Interviewer: The target is a cold shock protein from Desulfobacterales: MSNGIVKWFSESKGFGFIEHAGGGKDVFVHHSGINASGFKVLNEGDHVSFDIEDGPKGPSAANVTVI

The starting minibinder is: SLKKLKKKLIKLLRKVLRRRGLNFDNILDSFEKLGFPDEIFMDFVRFLIRKLRKKGDFEGARRVERMLEIFEREFRRENQ

Designer: Every structure and binding effect here comes from computation, not measurement.

Interviewer: The first candidate puts tryptophan in place of binder Phe36, which touches target Phe17, Phe28 and Lys57, and arginine in place of binder Glu39, which touches target Lys13. Briefly, how does binding change?

Designer: Predicted binding erodes badly. No reliable bound arrangement emerges, so contacts cannot separate the two mutations.

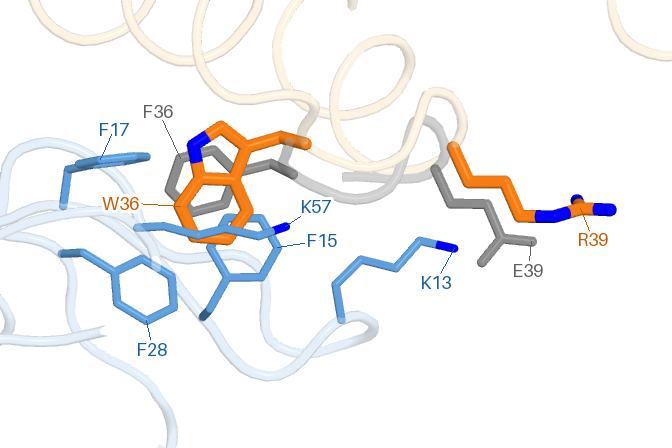
Tryptophan and arginine in place of Phe36 and Glu39, with old side chains gray, new ones orange, and target residues, including Lys13, Phe17 and Phe28, blue. The close-ups each come from a single predicted structure, whose polar contacts are dashed; the description keeps to bonds found in a majority of the models.

Interviewer: Binder Leu34 rests on target Lys57. Is phenylalanine in its place likely to strengthen binding?

Designer: Yes, that is the prediction, making this the incumbent. The ring reaches target Pro56, Lys57 and Gly58, probably covering that loop better, although binder Phe31 leaves target Trp8.

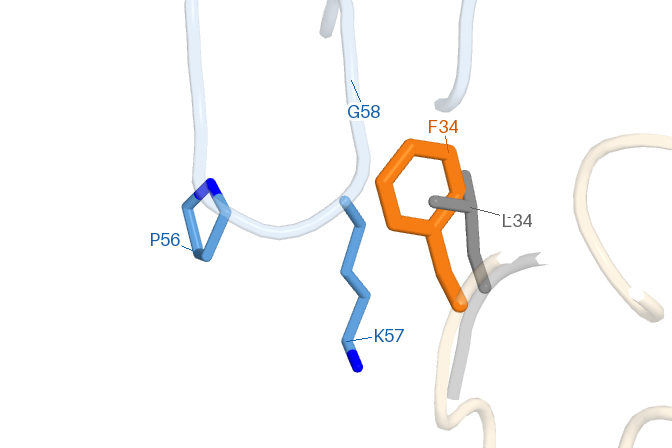
Phenylalanine in place of Leu34, beside target Pro56, Lys57 and Gly58.

Interviewer: Ile70, in the binder's fourth helix, has no lasting target contact. Is binding better with glutamate there, or not?

Designer: Not better; computed binding is about unchanged. Glutamate also stays clear of the target, and isoleucine remains.

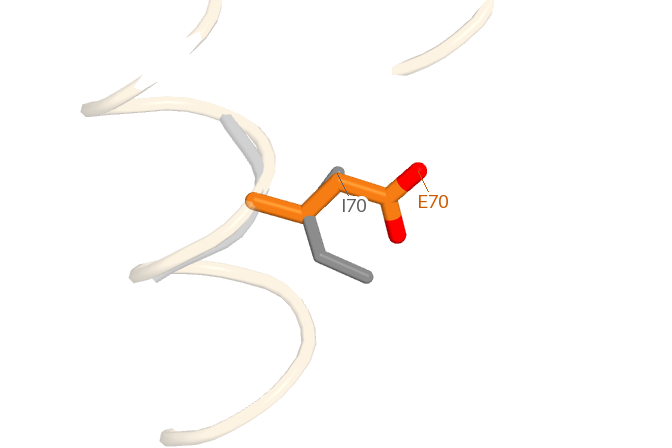
Glutamate in place of Ile70, with no target residue nearby.

Interviewer: Binder Asn23's backbone hydrogen-bonds to target Lys7, while binder Asp43 bonds to target Ser10 and Ser12 and pairs with Lys13. True or false: threonine in place of Asn23 plus isoleucine in place of Asp43 loosens binding.

Designer: True, predicted binding is far weaker, with no dependable docking. Isoleucine cannot make aspartate's polar bonds, a plausible cause, though threonine may contribute.

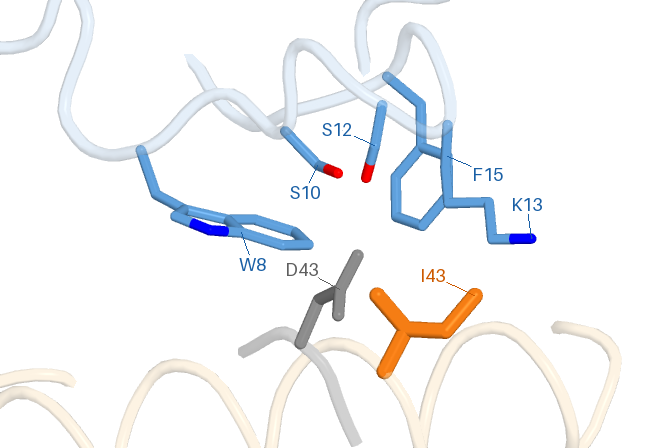
Isoleucine in place of Asp43, near target Ser10, Ser12 and Lys13.

Interviewer: Is binding impaired by alanine in place of Leu48, in the binder's third helix and without persistent target contact?

Designer: Yes, modelled binding is impaired. Alanine makes no contact either, but binder Gly35 loses its backbone bond to target Lys57. Perhaps leucine supports the binder's fold.

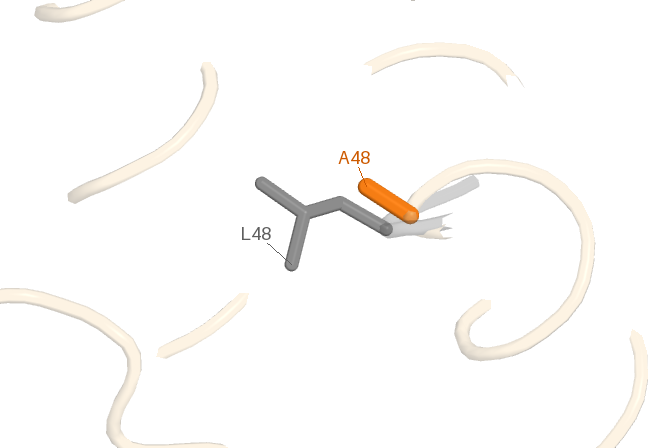
Alanine in place of Leu48, with no target residue nearby.

Interviewer: How does arginine in place of binder Phe34, which covers target Pro56 through Gly58, change binding?

Designer: It leaves predicted binding about as is, so phenylalanine stays. Arginine touches target Gly58 and hydrogen-bonds to the backbone from Lys57 through Pro59, apparently compensating for the ring.

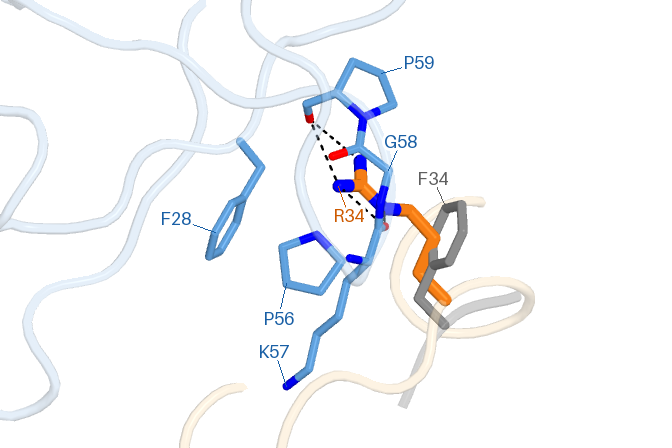
Arginine in place of Phe34, beside target Pro56 through Pro59.

Interviewer: Take leucine in place of binder Ile27, which contacts target Lys7, Phe17 and Asp26, and glutamate in place of binder Asp43, partner to target Ser10, Ser12 and Lys13. Is stronger binding likely?

Designer: No, it is expected to be much weaker, and the binder's placement becomes uncertain. Both mutations conserve chemistry, so shape or reach probably matters at one or both sites.

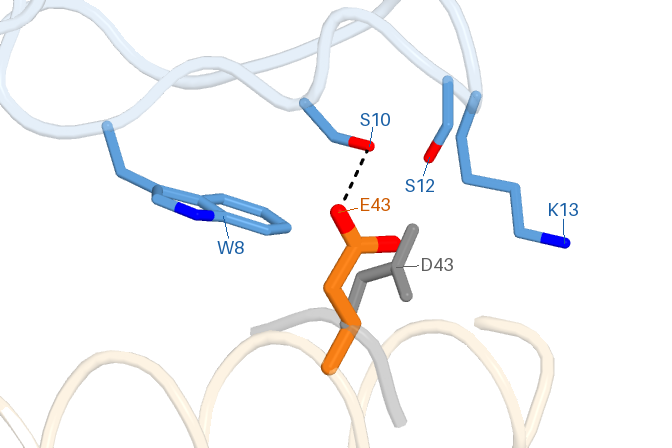
Glutamate in place of Asp43, near target Ser10, Ser12 and Lys13.

Interviewer: Binder Ser30 touches target Phe17, and binder Phe44 touches target Trp8. Is binding better with arginine in place of Ser30 and methionine in place of Phe44?

Designer: No, it is predicted to be worse. Both keep those partners, and arginine adds bonds to the target backbone at Asp26, Lys57 and Pro59. However, binder Phe36 loses target Phe17, so poorer aromatic packing may outweigh the gains.

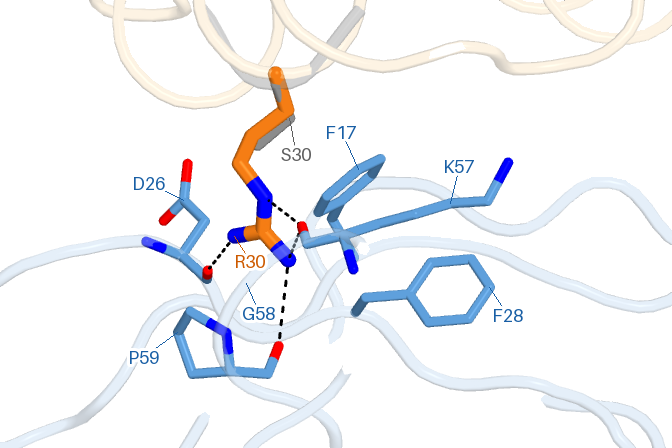
Arginine in place of Ser30, near target Phe17, Asp26 and Pro59.

Interviewer: True or false: with methionine in place of binder Phe36, against target Phe17, Phe28 and Lys57, the candidate binds less tightly than the incumbent.

Designer: True, far less tightly in the prediction, with no convincing complex. A flexible chain apparently cannot replace a flat ring against these aromatics.

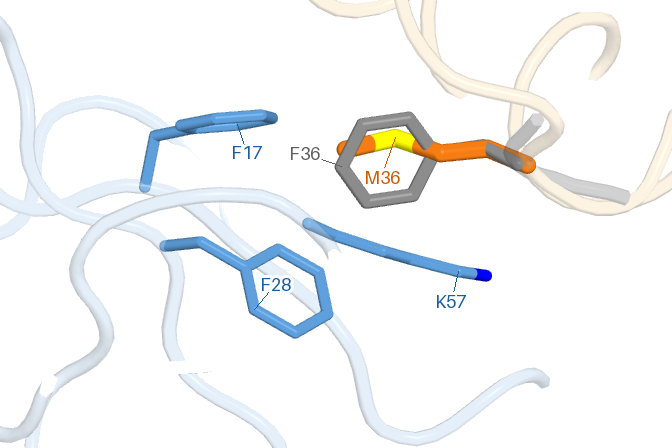
Methionine in place of Phe36, near target Phe17, Phe28 and Lys57.

Interviewer: Binder Gly35's backbone bonds to target Lys57, and binder Ile40 meets target Trp8, Lys13 and Phe15. Is binding impaired by histidine in place of Gly35 with tyrosine in place of Ile40?

Designer: Not at all; predicted binding is enhanced, and both join the incumbent. Histidine only grazes target Pro56 and Lys57, while tyrosine trades target Trp8 for Phe28. Some contacts elsewhere lapse. Added aromatic packing may help, though neither mutation is isolated.

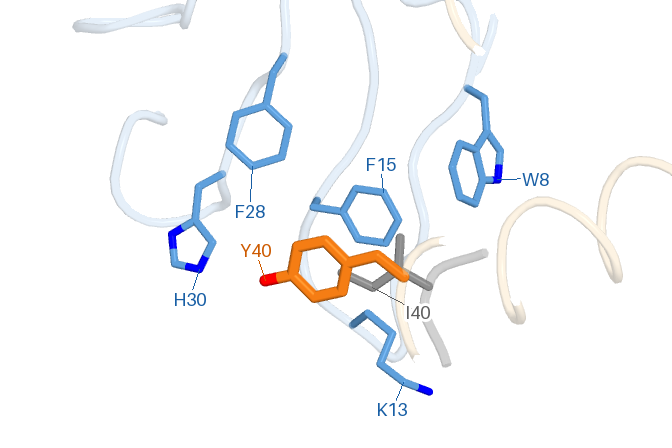
Tyrosine in place of Ile40, near target Lys13, Phe15 and Phe28.

Interviewer: What does aspartate in place of binder Asn23, bonded to target Lys7, do to binding?

Designer: Computed binding stays about level, so asparagine remains. The bond survives, presumably because it uses the binder's backbone.

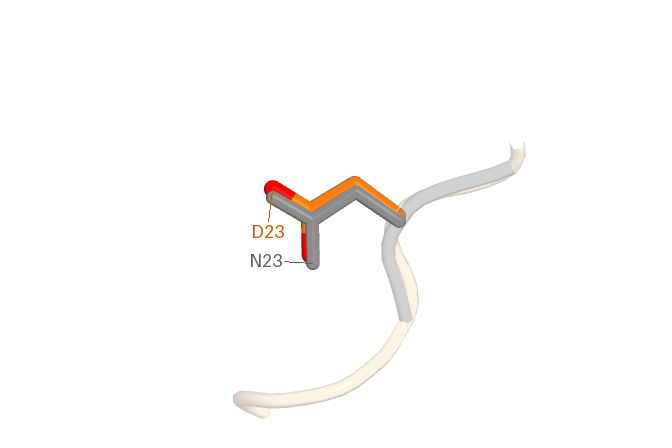
Aspartate in place of Asn23, with no target residue close enough to draw.

Interviewer: Is glutamate in place of binder Phe34, now against target Lys57 and Gly58, likely to strengthen binding?

Designer: No, it is predicted to weaken it greatly. Glutamate forms a salt bridge with target Lys25 instead, seemingly a poor exchange for holding the loop.

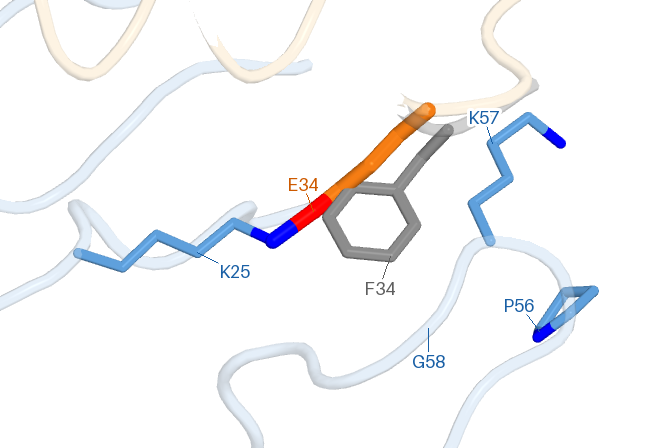
Glutamate in place of Phe34, near target Lys25, Lys57 and Gly58.

Interviewer: Binder Phe36 contacts target Phe17, Phe28 and Lys57, while binder Glu39 now just brushes target Lys13. Is binding better with leucine in place of each?

Designer: No, modelled binding is much worse. Binder Leu39 still brushes that lysine, but Leu36 keeps only target Phe28, again suggesting that the ring matters.

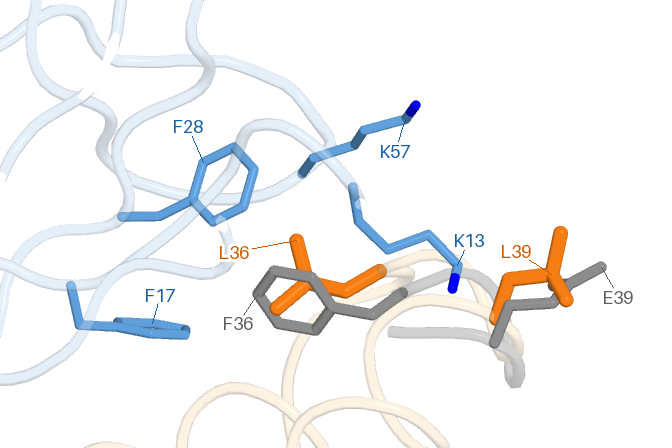
Leucines in place of Phe36 and Glu39, near target Lys13, Phe17 and Phe28.

Interviewer: Consider leucine in place of binder Tyr40, which touches target Lys13, Phe15 and Phe28, with glutamate in place of the binder's remote Ile70. True or false: binding loosens.

Designer: True, as predicted. Leucine touches target Trp8 instead of Phe28, and binder Phe31 shifts from target Phe17 to Trp8. The glutamate alone looks neutral, so losing tyrosine is the likelier cause.

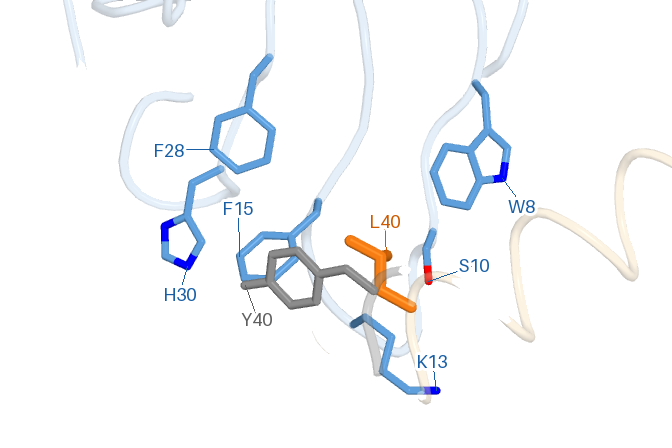
Leucine in place of Tyr40, near target Trp8, Phe15 and Phe28.

Interviewer: Is binding impaired by tryptophan in place of binder Phe44, which leans on target Trp8?

Designer: Yes, severely, by computation. That contact persists, so the contacts do not explain the drop; the larger ring may fit poorly.

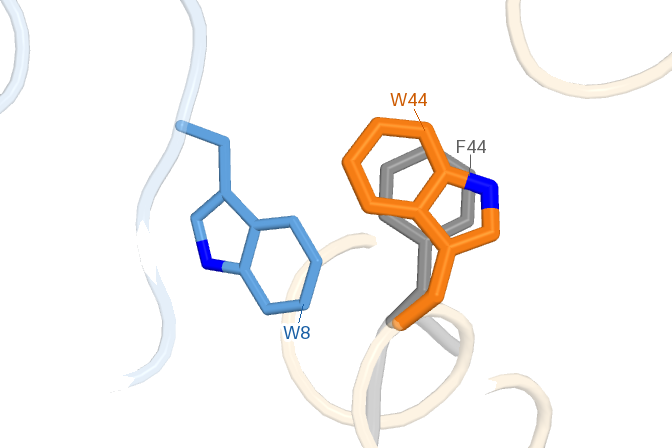
Tryptophan in place of Phe44, beside target Trp8.

Interviewer: Binder Pro37 skims target Lys57, and binder Tyr40 meets target Lys13, Phe15 and Phe28. How do glutamate in place of Pro37 and isoleucine in place of Tyr40 change binding?

Designer: They erode predicted binding. Glutamate finds no steady partner, and isoleucine touches only target Trp8 and Phe15. Missing target Phe28 may again be costly.

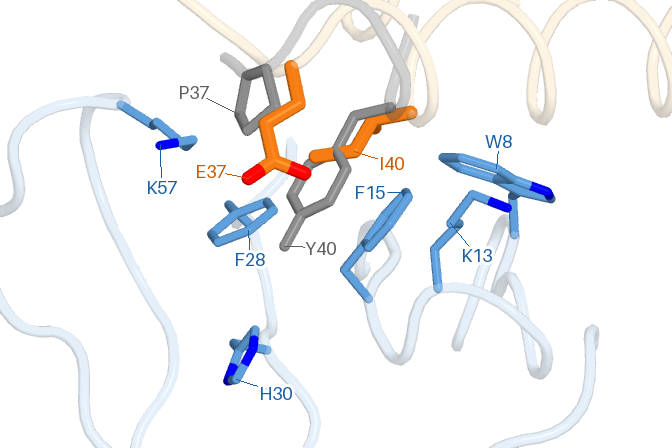
Glutamate and isoleucine in place of Pro37 and Tyr40, near target Phe15, Phe28 and Lys57.

Interviewer: Is aspartate in place of binder His35, which grazes target Pro56 and Lys57, likely to strengthen binding?

Designer: No, it is expected to be neutral, and histidine stays. Aspartate scarcely reaches target Lys57, so its charge probably adds little.

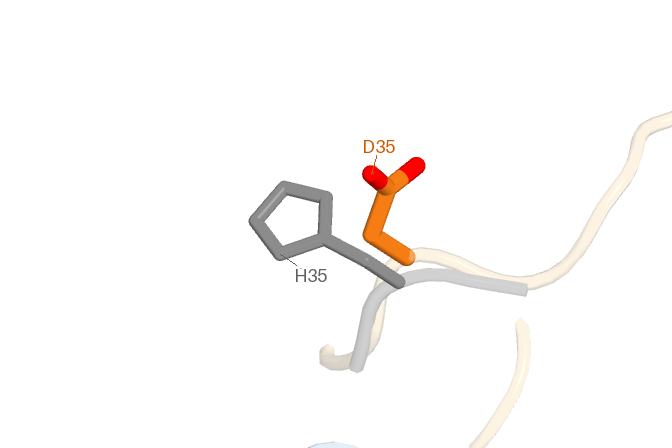
Aspartate in place of His35, with no target residue close enough to draw.

Interviewer: Binder Phe34 lies on target Lys57 and Gly58, and binder His35 skims the same loop. Is binding better with leucine in place of Phe34 and tyrosine in place of His35?

Designer: No, predicted binding is far worse. Both hardly reach target Lys57, and binder Phe36 loses target Phe17. That fits leucine's earlier disadvantage, though tyrosine may share the blame.

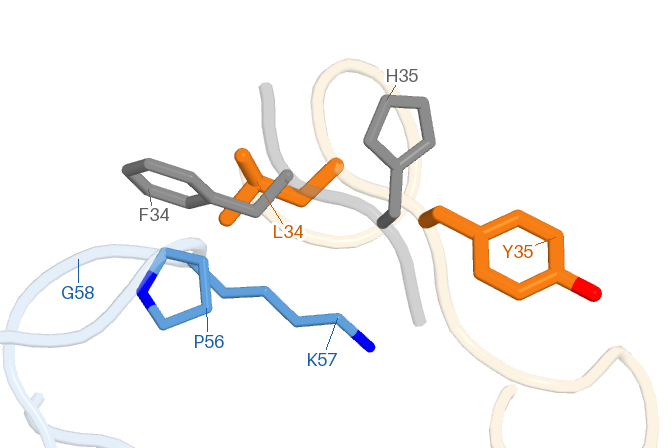
Leucine and tyrosine in place of Phe34 and His35, beside target Pro56 through Gly58.

Interviewer: Binder Phe24 rests on target Lys7, and binder Pro37 brushes target Lys57. Is binding impaired by tyrosine in place of Phe24 with glutamate in place of Pro37?

Designer: Not at all; modelled binding is enhanced, and both are kept. Tyrosine retains target Lys7, glutamate now forms a salt bridge with target Lys57, and binder Phe31, Phe34 and Tyr40 gain contacts. The charge pair may help, but neither mutation earns sole credit.

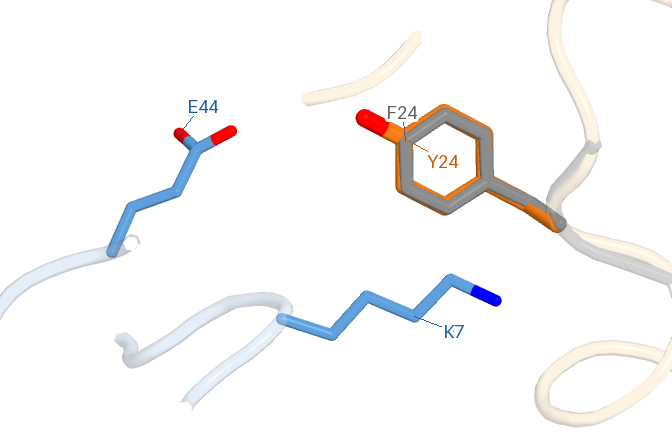
Tyrosine in place of Phe24, near target Lys7 and Glu44.

Interviewer: Which design is best overall?

Designer: That candidate, which carries Tyr24, Phe34, His35, Glu37 and Tyr40 and is predicted to bind far better than the start: SLKKLKKKLIKLLRKVLRRRGLNYDNILDSFEKFHFEDEYFMDFVRFLIRKLRKKGDFEGARRVERMLEIFEREFRRENQ

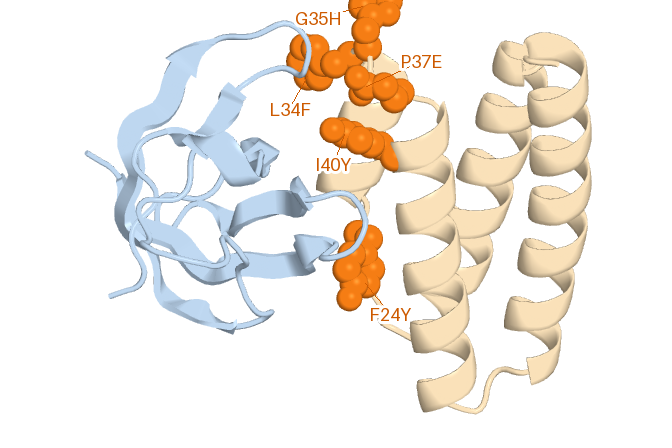
The final complex, with the target pale blue, the binder pale orange and side chains that differ from the start as orange spheres.

Interviewer: What does this target want from a binder?

Designer: The predictions favor closely fitted rings over the target's aromatic strands: binder Phe36 on target Phe17 and Phe28, binder Tyr40 on target Phe15 and Phe28, and binder Phe44 on target Trp8. Binder position 34 should engage the target loop around Gly58, through phenylalanine's packing or arginine's hydrogen bonds.

They also favor keeping the binder's Ile27, short acidic Asp43 and supporting Leu48, and adding Tyr24 together with Glu37. Avoid aliphatic replacements at 36 and 40, tryptophan at 44, and leucine or glutamate at 34. A new salt bridge or hydrogen bond need not improve predicted binding when existing packing is lost.